# Fitting a nanobody to the strands and loops of a CARDB domain

A protein surface that mixes oily and charged groups makes competing demands on a partner. Its nonpolar side chains invite cover from water, while its polar groups need hydrogen bonds or countercharges if they are buried along with them. Such was the site that a nanobody faced on a CARDB domain-containing protein from Candidatus Micrarchaeota. All structures and binding outcomes here were predicted from models of the interface, and none was measured.

Target sequence: MTTFHISTKFYPIRLNAFMRNEVELTIEIENTGKEPLWTQCEVAVPAAVSLAADKEVERGRINVGIVNPNEIMTKKCKIYGSAKSYPDVYSIKLTVYGFGKDAAIVAREDKTVELRCERIR

Starting nanobody: QVQLQESGGGLVQAGGSLRLSCAASGNIDDNWVLGWYRQAPGKEREFVAGILNDAPMYADSVKGRFTISRDNAKNTVYLQMNSLKPEDTAVYYCAAVDLLTGERYWGQGTQVTVSS

Here is the predicted structure of the unmutated complex.
């Protein structure tokens, strides 16, 4: 059962602890199946960081659009640190949903990626 | 709750055109698919076309002949049906699907009859 292939990268590669700053998560989603799919990507982050600059947002959903067979779509989102962001390796959970012509879920792919958060010295 | 009201059905000669409209009431956002299904007598309801934001999908049998579009200001979805064939004869149903919950809402249907 072939579904999505998910690739990710961060820029910068780490978050600075205990201060306001951000990283950009680039998400590449390839449809390895045989049918075009309406595609959404859900991003979940730990409470020590946020998906919004001035609010605590732990979960969000990105509309990717239609991803055709063998097509790769790229989406970006930002992950924000704050005074609460202690040093750790944070797990960022991605869930890619694919919906067929009947608007029914026909594909789901999960990926966890790690974001390093370190003190500046 | 979402309620859907179709209009625009009728009798048309083969090769002709019709435009169906579906007015949606309630809160619909960019996580909803709006679309059209049809059911001919003695057959199961089948997908015709759907649209998520600006991204349409079509059943193979209607590609190139039918066009789905959406007017977000009026909360209305349209189906432009060109080059109609007798096999397009069916009751056409508007549908709305909330992709976050999986909940599905249906209109009452509008009859389309295509004569030879």
């Amino acid at each position: 059962m072939t579904t999505f292939h998910i690739s990710t990268k961060f820029y910068p590669i780490r978050l600075n602890a205990f201060m306001r700053n951000e990283v950009e998560l680039t998400i590449e989603i390839e449809n390895t199946g045989k049918e075009p799919l309406w595609t959404q990507c859900e991003v979940a982050v730990p409470a020590a960081v946020s998906l919004a600059a001035d609010k605590e947002v732990e979960r969000g959903r990105i509309n990717v659009g239609i991803v055709n067979p063998n097509e790769i779509m790229t989406k970006k989102c930002k992950i924000y640190g704050s005074a609460k962001s202690y040093p750790d390796v944070y797990s960022i959970k991605l869930t890619v949903y694919g919906f067929g012509k009947d608007a029914a879920i026909v594909a789901r792919e999960d990926k966890t990626v790690e974001l390093r958060c370190e003190r500046i010295r | 709750q979402v309620q859907l009201q179709e209009s625009g059905g009728g009798l048309v000669q083969a090769g002709g055109s019709l435009r169906l409209s579906c007015a949606a009431s309630g809160n619909i956002d960019d996580n909803w698919v709006l679309g059209w299904y049809r059911q001919a007598p003695g057959k199961e309801r089948e997908f015709v076309a759907g649209i998520l934001n600006d991204a349409p999908m079509y059943a193979d049998s209607v590609k190139g002949r039918f066009t789905i579009s959406r007017d977000n200001a009026k909360n209305t979805v349209y189906l432009q049906m060109n080059s109609l064939k007798p096999e397009d004869t069916a009751v056409y149903y508007c549908a709305a699907v909330d992709l976050l919950t999986g909940e599905r809402y249906w209109g009452q249907g509008t009859q389309v009859t295509v004569s030879s």

Numbering runs sequentially along each chain and follows no antibody scheme.

At the start, binder V33, L52 and M57 gathered around the target's strand residue W38. In the third binding loop, CDR3, L99 and L100 met target F99 and R61, respectively. Binder D60 and R104 formed salt bridges with the target's loop residues K101 and D102. Each mutant carried a pair of swaps in the binder and was compared with the reference, the best design up to that point.

## A55G + L100F

A55G + L100F, applied to the starting nanobody, yielded a looser predicted binder. In CDR2, glycine kept the backbone hydrogen bond to target W38 but lacked the methyl group that had touched target I66. Phenylalanine lay against target R61 much as leucine had. The lost packing may have mattered, though the swaps were not tested apart.

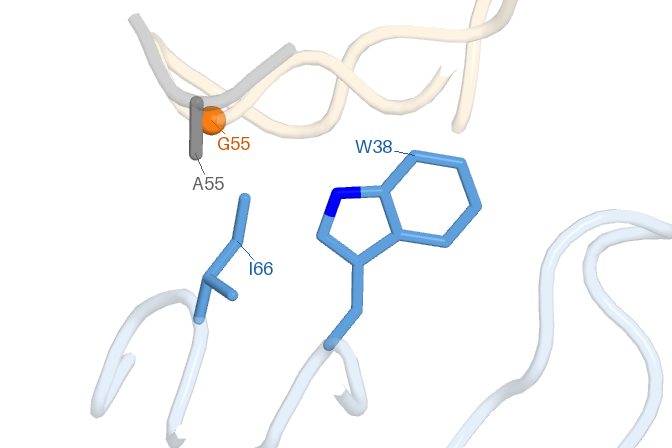
A55G beside target W38 and I66, with the old side chain in gray, the new one in orange and target residues in blue. Throughout, dashed lines are the polar contacts of just the one model drawn; the text follows the consensus of the predictions, so the two can differ.

## G50Y + R104D

Owing to G50Y + R104D, the modelled complex weakened greatly, and no reliable pose emerged. Binder G50 had only grazed target W38, perhaps with little room for a ring. Aspartate at 104 put a negative charge where arginine had paired with the acidic target D102, so either crowding or repulsion was plausible.

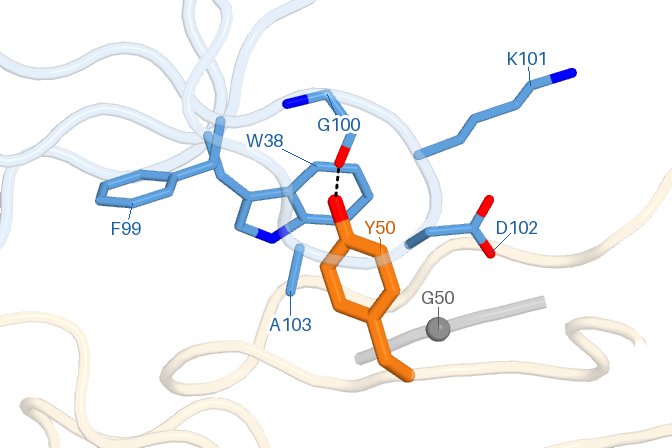
G50Y near target W38 and the stretch from F99 to A103.

## V33I + M57R

Introduced into the nanobody, V33I + M57R improved predicted binding, and the mutant became the reference. The larger isoleucine in CDR1 retained valine's contacts with target W38 and A103. Arginine in CDR2 gave up methionine's contact with target L37, but hydrogen-bonded to the backbone of P36 and still lay along W38, I66 and K101.

Binder A55 also reached target G65, while target D102 lost its hydrogen bond from binder Y37 and its salt bridge with R104. Fuller packing or the new backbone bond may have outweighed these losses.

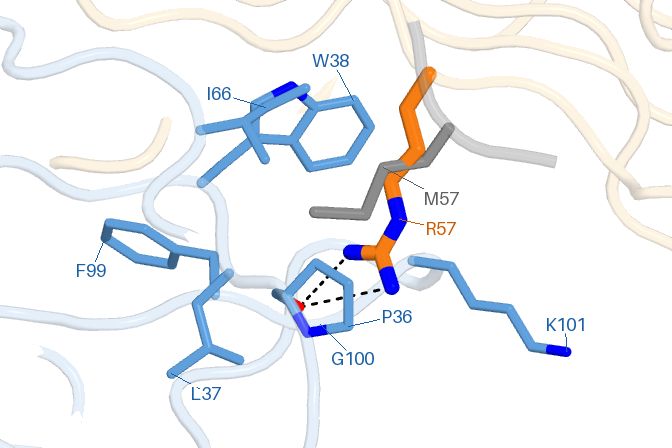
M57R among target P36, L37, W38, I66 and K101.

## R57L + L100W

R57L + L100W yielded a far looser binder in the model. Leucine still touched target P36, W38 and I66, but lost the backbone hydrogen bond and the contact with K101. Tryptophan spread beyond target R61 to E42 and Y97, so a broader footprint did not ensure a better prediction.

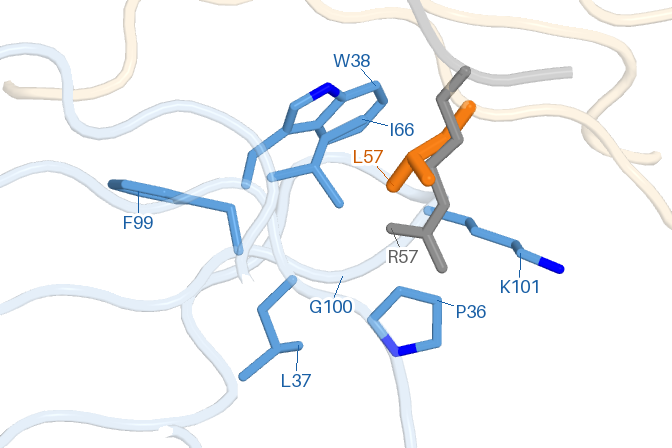
R57L with target P36, W38, I66 and K101.

## I33V + T101S

With I33V + T101S, the predicted complex weakened. Valine touched target W38 and A103 as isoleucine had, but binder A55 slipped away from target G65. Neither residue at binder position 101 made lasting contact with the target. This pointed toward a benefit from isoleucine's extra carbon, although serine could have affected the shape of CDR3.

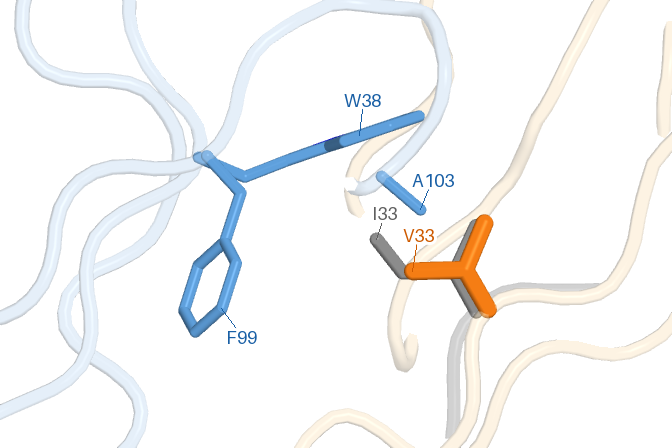
I33V beside target W38, F99 and A103.

## R57S + L99R

R57S + L99R was a major setback for predicted binding and left no dependable pose. Serine was probably too short to span the target surface from P36 to K101 as arginine had. The other swap placed a charge where leucine had rested on the nonpolar ring of target F99.

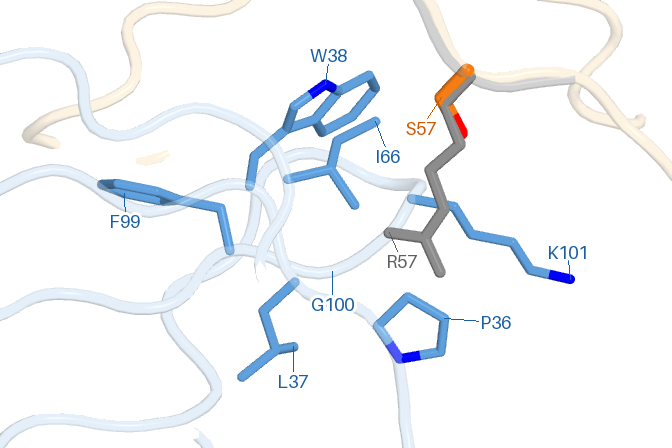
R57S, laid onto the reference pose, with target P36, W38, I66 and K101.

## N53Y + A55I

Applied to the reference, N53Y + A55I yielded a much looser predicted binder whose placement was uncertain. Both swaps enlarged CDR2 residues lying against the target's strands, N53 at target N63 and A55 at G65 and I66. A branched side chain at 55 may have obstructed the close approach needed for its backbone hydrogen bond to target W38.

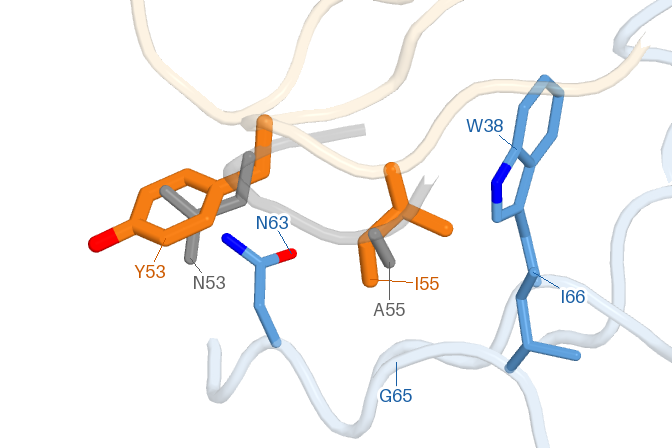
N53Y + A55I near target W38, N63, G65 and I66.

## I51T + N53F

Owing to I51T + N53F, the modelled complex weakened. Threonine, like isoleucine, only brushed target W38, and phenylalanine took over asparagine's contact with target N63. These nearly unchanged contacts did not explain the decline.

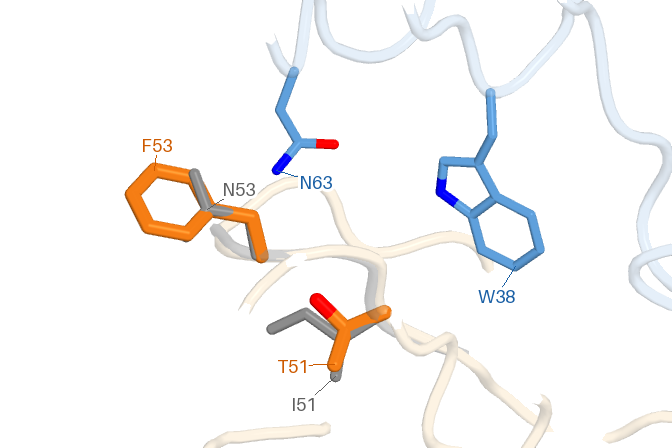
I51T + N53F with target W38 and N63.

## L99Y + R104M

Introduced into CDR3, L99Y + R104M set predicted binding far back, with no trustworthy pose. Tyrosine brought a rigid ring to the spot where leucine had met target F99. Methionine could not donate the hydrogen bond that arginine had made to the backbone of target D102.

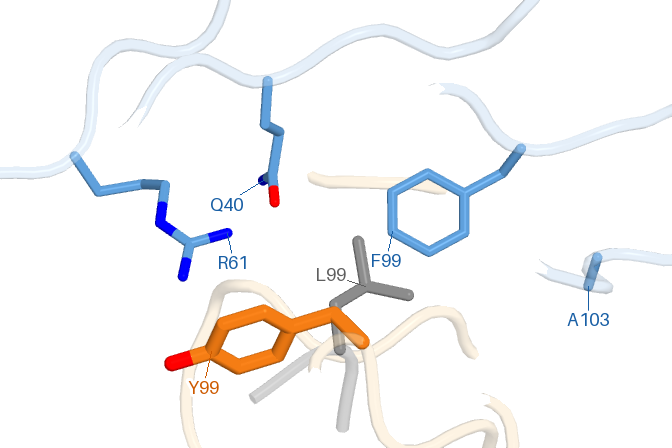
L99Y near target Q40, R61, F99 and A103.

## L100Y + R104Q

L100Y + R104Q yielded a far looser predicted binder that could not be placed reliably. Tyrosine added bulk where leucine had met target R61. Glutamine can donate hydrogen bonds, but it is shorter than arginine and uncharged, and may have served target D102 less well.

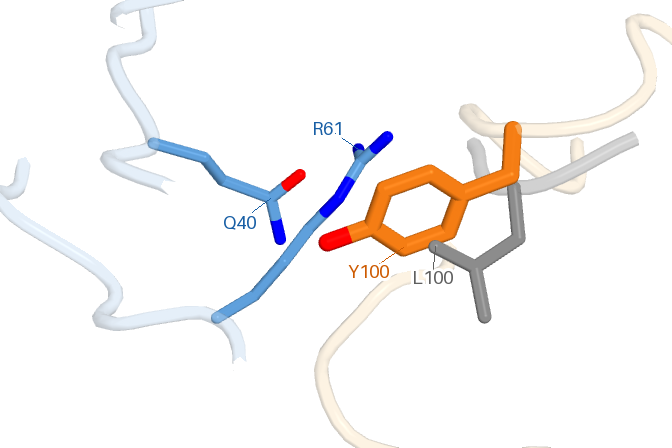
L100Y, laid onto the reference pose, beside target Q40 and R61.

## I51L + L52V

With I51L + L52V, the computed complex weakened sharply and its pose became uncertain. Binder L52 had rested against target W38, which I51 only skimmed. Both swaps preserved hydrophobicity but moved a branch point, so shape was the likely difficulty, either against the target's ring or within CDR2.

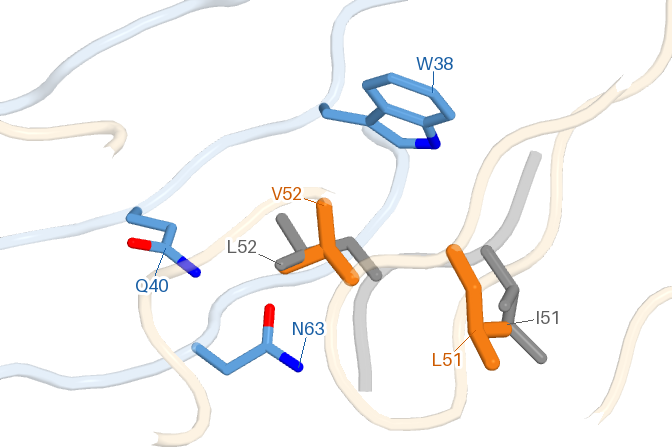
I51L + L52V near target W38, Q40 and N63.

## D30Y + I33M

D30Y + I33M, introduced into CDR1, was a large setback for predicted binding. Methionine kept the contacts with target W38 and A103, but position 30 lost its backbone hydrogen bond to target N63. Binder N31 also lost its bond to target Q40, and A55 left target G65.

New contacts joined binder N31, L99 and L100 to target R61, A103 and Y97, respectively. This packing apparently failed to repay the lost hydrogen bonds.

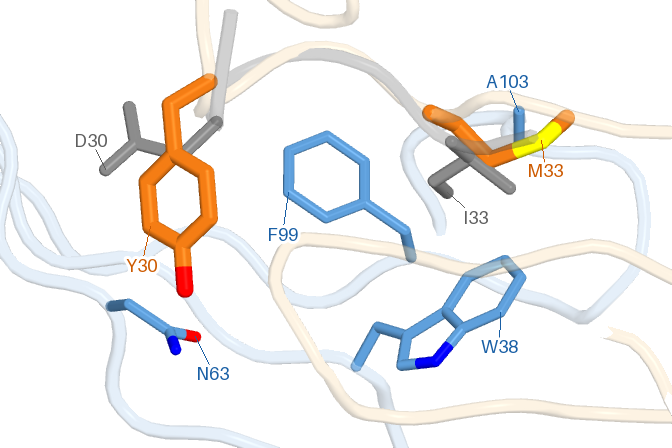
D30Y + I33M with target W38, N63, F99 and A103.

## R57L + L99V

R57L + L99V yielded a looser binder in the prediction. Leucine again lacked arginine's bond to the backbone of target P36 and its reach to K101. Valine stayed on target F99, now joined by binder I33, but binder D30 lost its backbone bond to target N63. The loss of polar anchors offered a possible explanation.

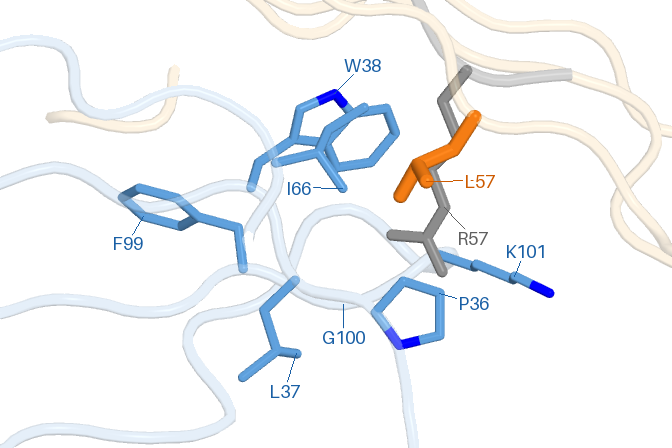
R57L among target P36, W38, I66, F99 and K101.

## R57I + L99M

Owing to R57I + L99M, the predicted complex weakened greatly, leaving no credible pose. Isoleucine, branched near the backbone, offered neither arginine's length nor a side-chain hydrogen bond to target P36. Methionine remained nonpolar but may have fitted target F99 less well than leucine.

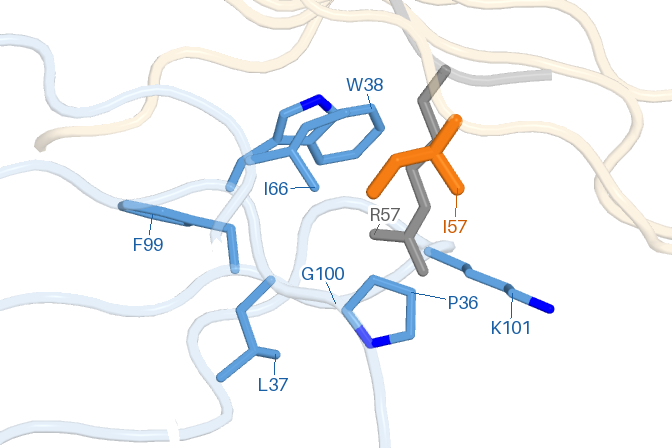
R57I near target P36, W38, I66 and K101.

## R57M + L100V

Introduced into the reference, R57M + L100V improved predicted binding, and both swaps were carried forward. The restored methionine covered target P36, L37, W38 and I66, without arginine's backbone bond or its contact with K101. Valine only grazed target R61, and binder A55 left target G65, but framework residue Y37 regained its hydrogen bond to target D102. That bond and the recovered L37 contact may have contributed, though neither swap could be credited alone.

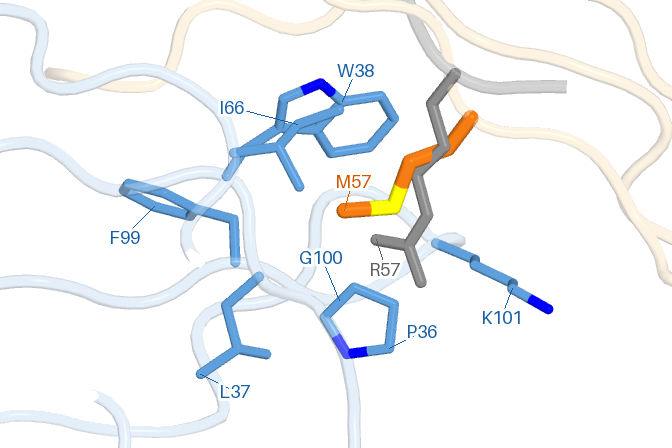
R57M with target P36, L37, W38 and I66.

## D30T + W32Y

D30T + W32Y yielded a tighter predicted binder, which became the reference. Threonine kept the backbone hydrogen bond to target N63, and neither aromatic residue at 32 touched the target consistently. The contacts left the gain unexplained, although a change in the conformation of CDR1 was possible.

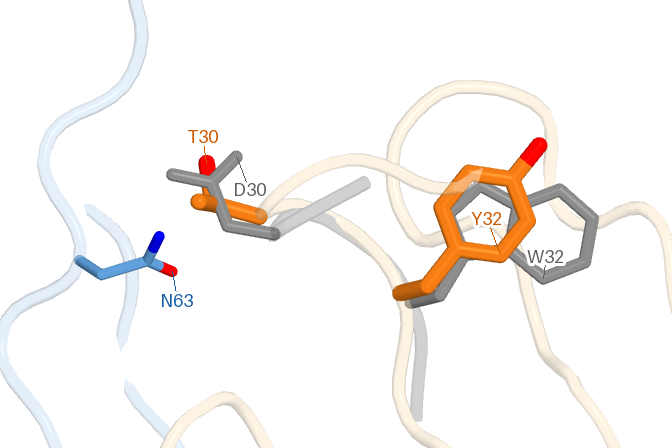
D30T + W32Y near target N63.

## M57L + V100G

With M57L + V100G, the modelled complex weakened markedly. In the current reference, M57 reached both target L37 and K101, and V100 sat against target R61. Leucine lost L37, glycine lost R61, and binder T30 no longer hydrogen-bonded to target N63. Thinner packing and a more flexible CDR3 may both have played a part.

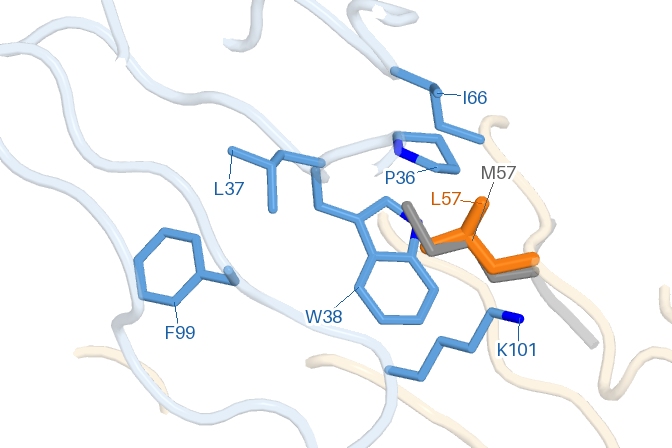
M57L among target P36, L37, W38, I66 and K101.

## G50D + L52G

G50D + L52G was a severe setback for predicted binding, and no reliable pose was found. Glycine removed the leucine side chain that had covered part of target W38. Aspartate brought a charge near the same ring, where shedding water would probably have been costly.

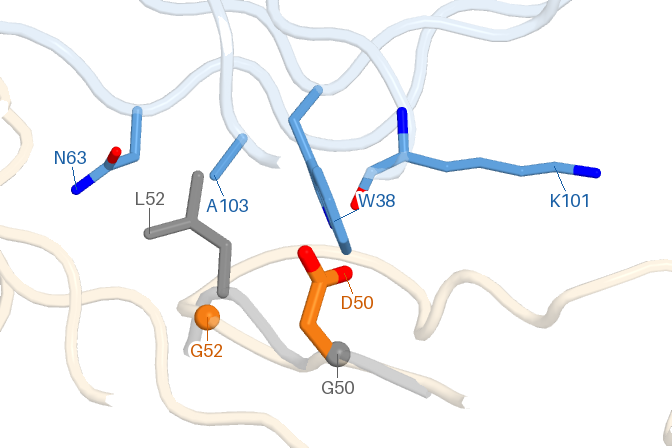
G50D + L52G, laid onto the reference pose, with target W38, N63, K101 and A103.

## L52E + V100G

Applied to the reference, L52E + V100G yielded a far looser predicted binder with no well-defined pose. Glutamate put a carboxylate in place of a nonpolar partner of target W38, while glycine removed the side chain that had met target R61. Either change could have undermined the fit.

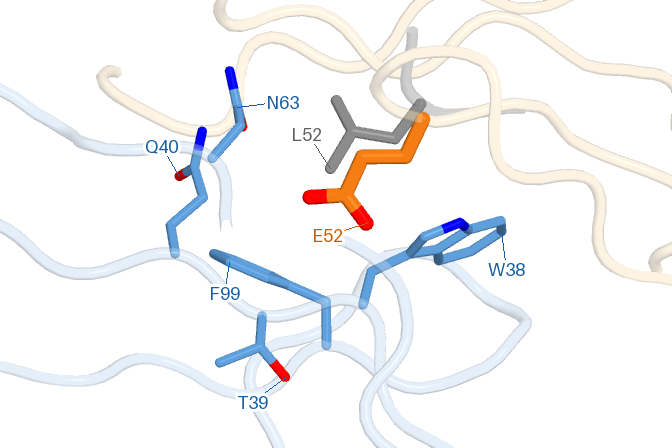
L52E, laid onto the reference pose, near target W38, Q40, N63 and F99.

## What the target asked of a binder

The best design overall was the mutant obtained with D30T + W32Y. It differed from the start by D30T + W32Y + V33I + L100V, with position 57 back at methionine. It was predicted to bind far better than the starting nanobody, and its interface was modelled with confidence.

Final nanobody: QVQLQESGGGLVQAGGSLRLSCAASGNIDTNYILGWYRQAPGKEREFVAGILNDAPMYADSVKGRFTISRDNAKNTVYLQMNSLKPEDTAVYYCAAVDLVTGERYWGQGTQVTVSS

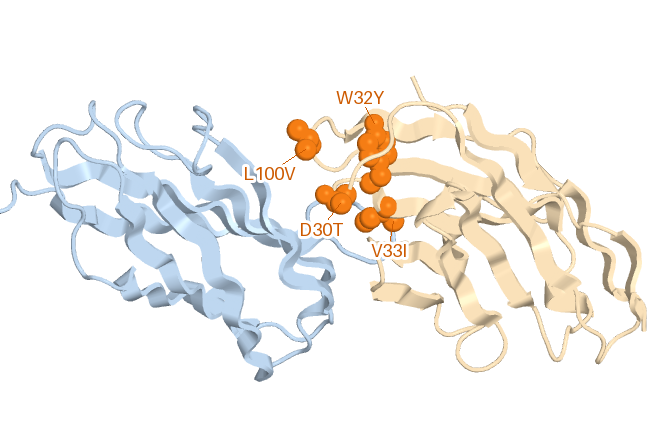
The whole final complex, with the target in pale blue, the binder in pale orange and the side chains that differ from the start as orange spheres.

The predictions favored close nonpolar packing around target W38, supplied by binder I33, F47, L52 and M57. Position 57 did best with a long, unbranched side chain, methionine or arginine. Small residues suited binder positions 50 and 55, with the methyl group of A55 reaching target I66. In CDR3, the models favored leucine at 99 against target F99 and a modest aliphatic residue at 100 against target R61.

Polar contacts framed this core. The backbones of binder T30, A55 and Y58 hydrogen-bonded to target N63, W38 and K101, respectively, and binder N31 bonded to target Q40. Binder D60 supplied a countercharge for target K101, while R104 and Y37 engaged target D102.

Because swaps came in pairs, the cautions for individual positions remained inferences. The predictions disfavored mutants that enlarged binder position 50 or 55, shortened or charged L52, put a short or branched residue at 57, or replaced L99 or R104. Aromatic rings at 30, 53 or 100, and glycine at 100, likewise appeared only in mutants predicted to bind more weakly.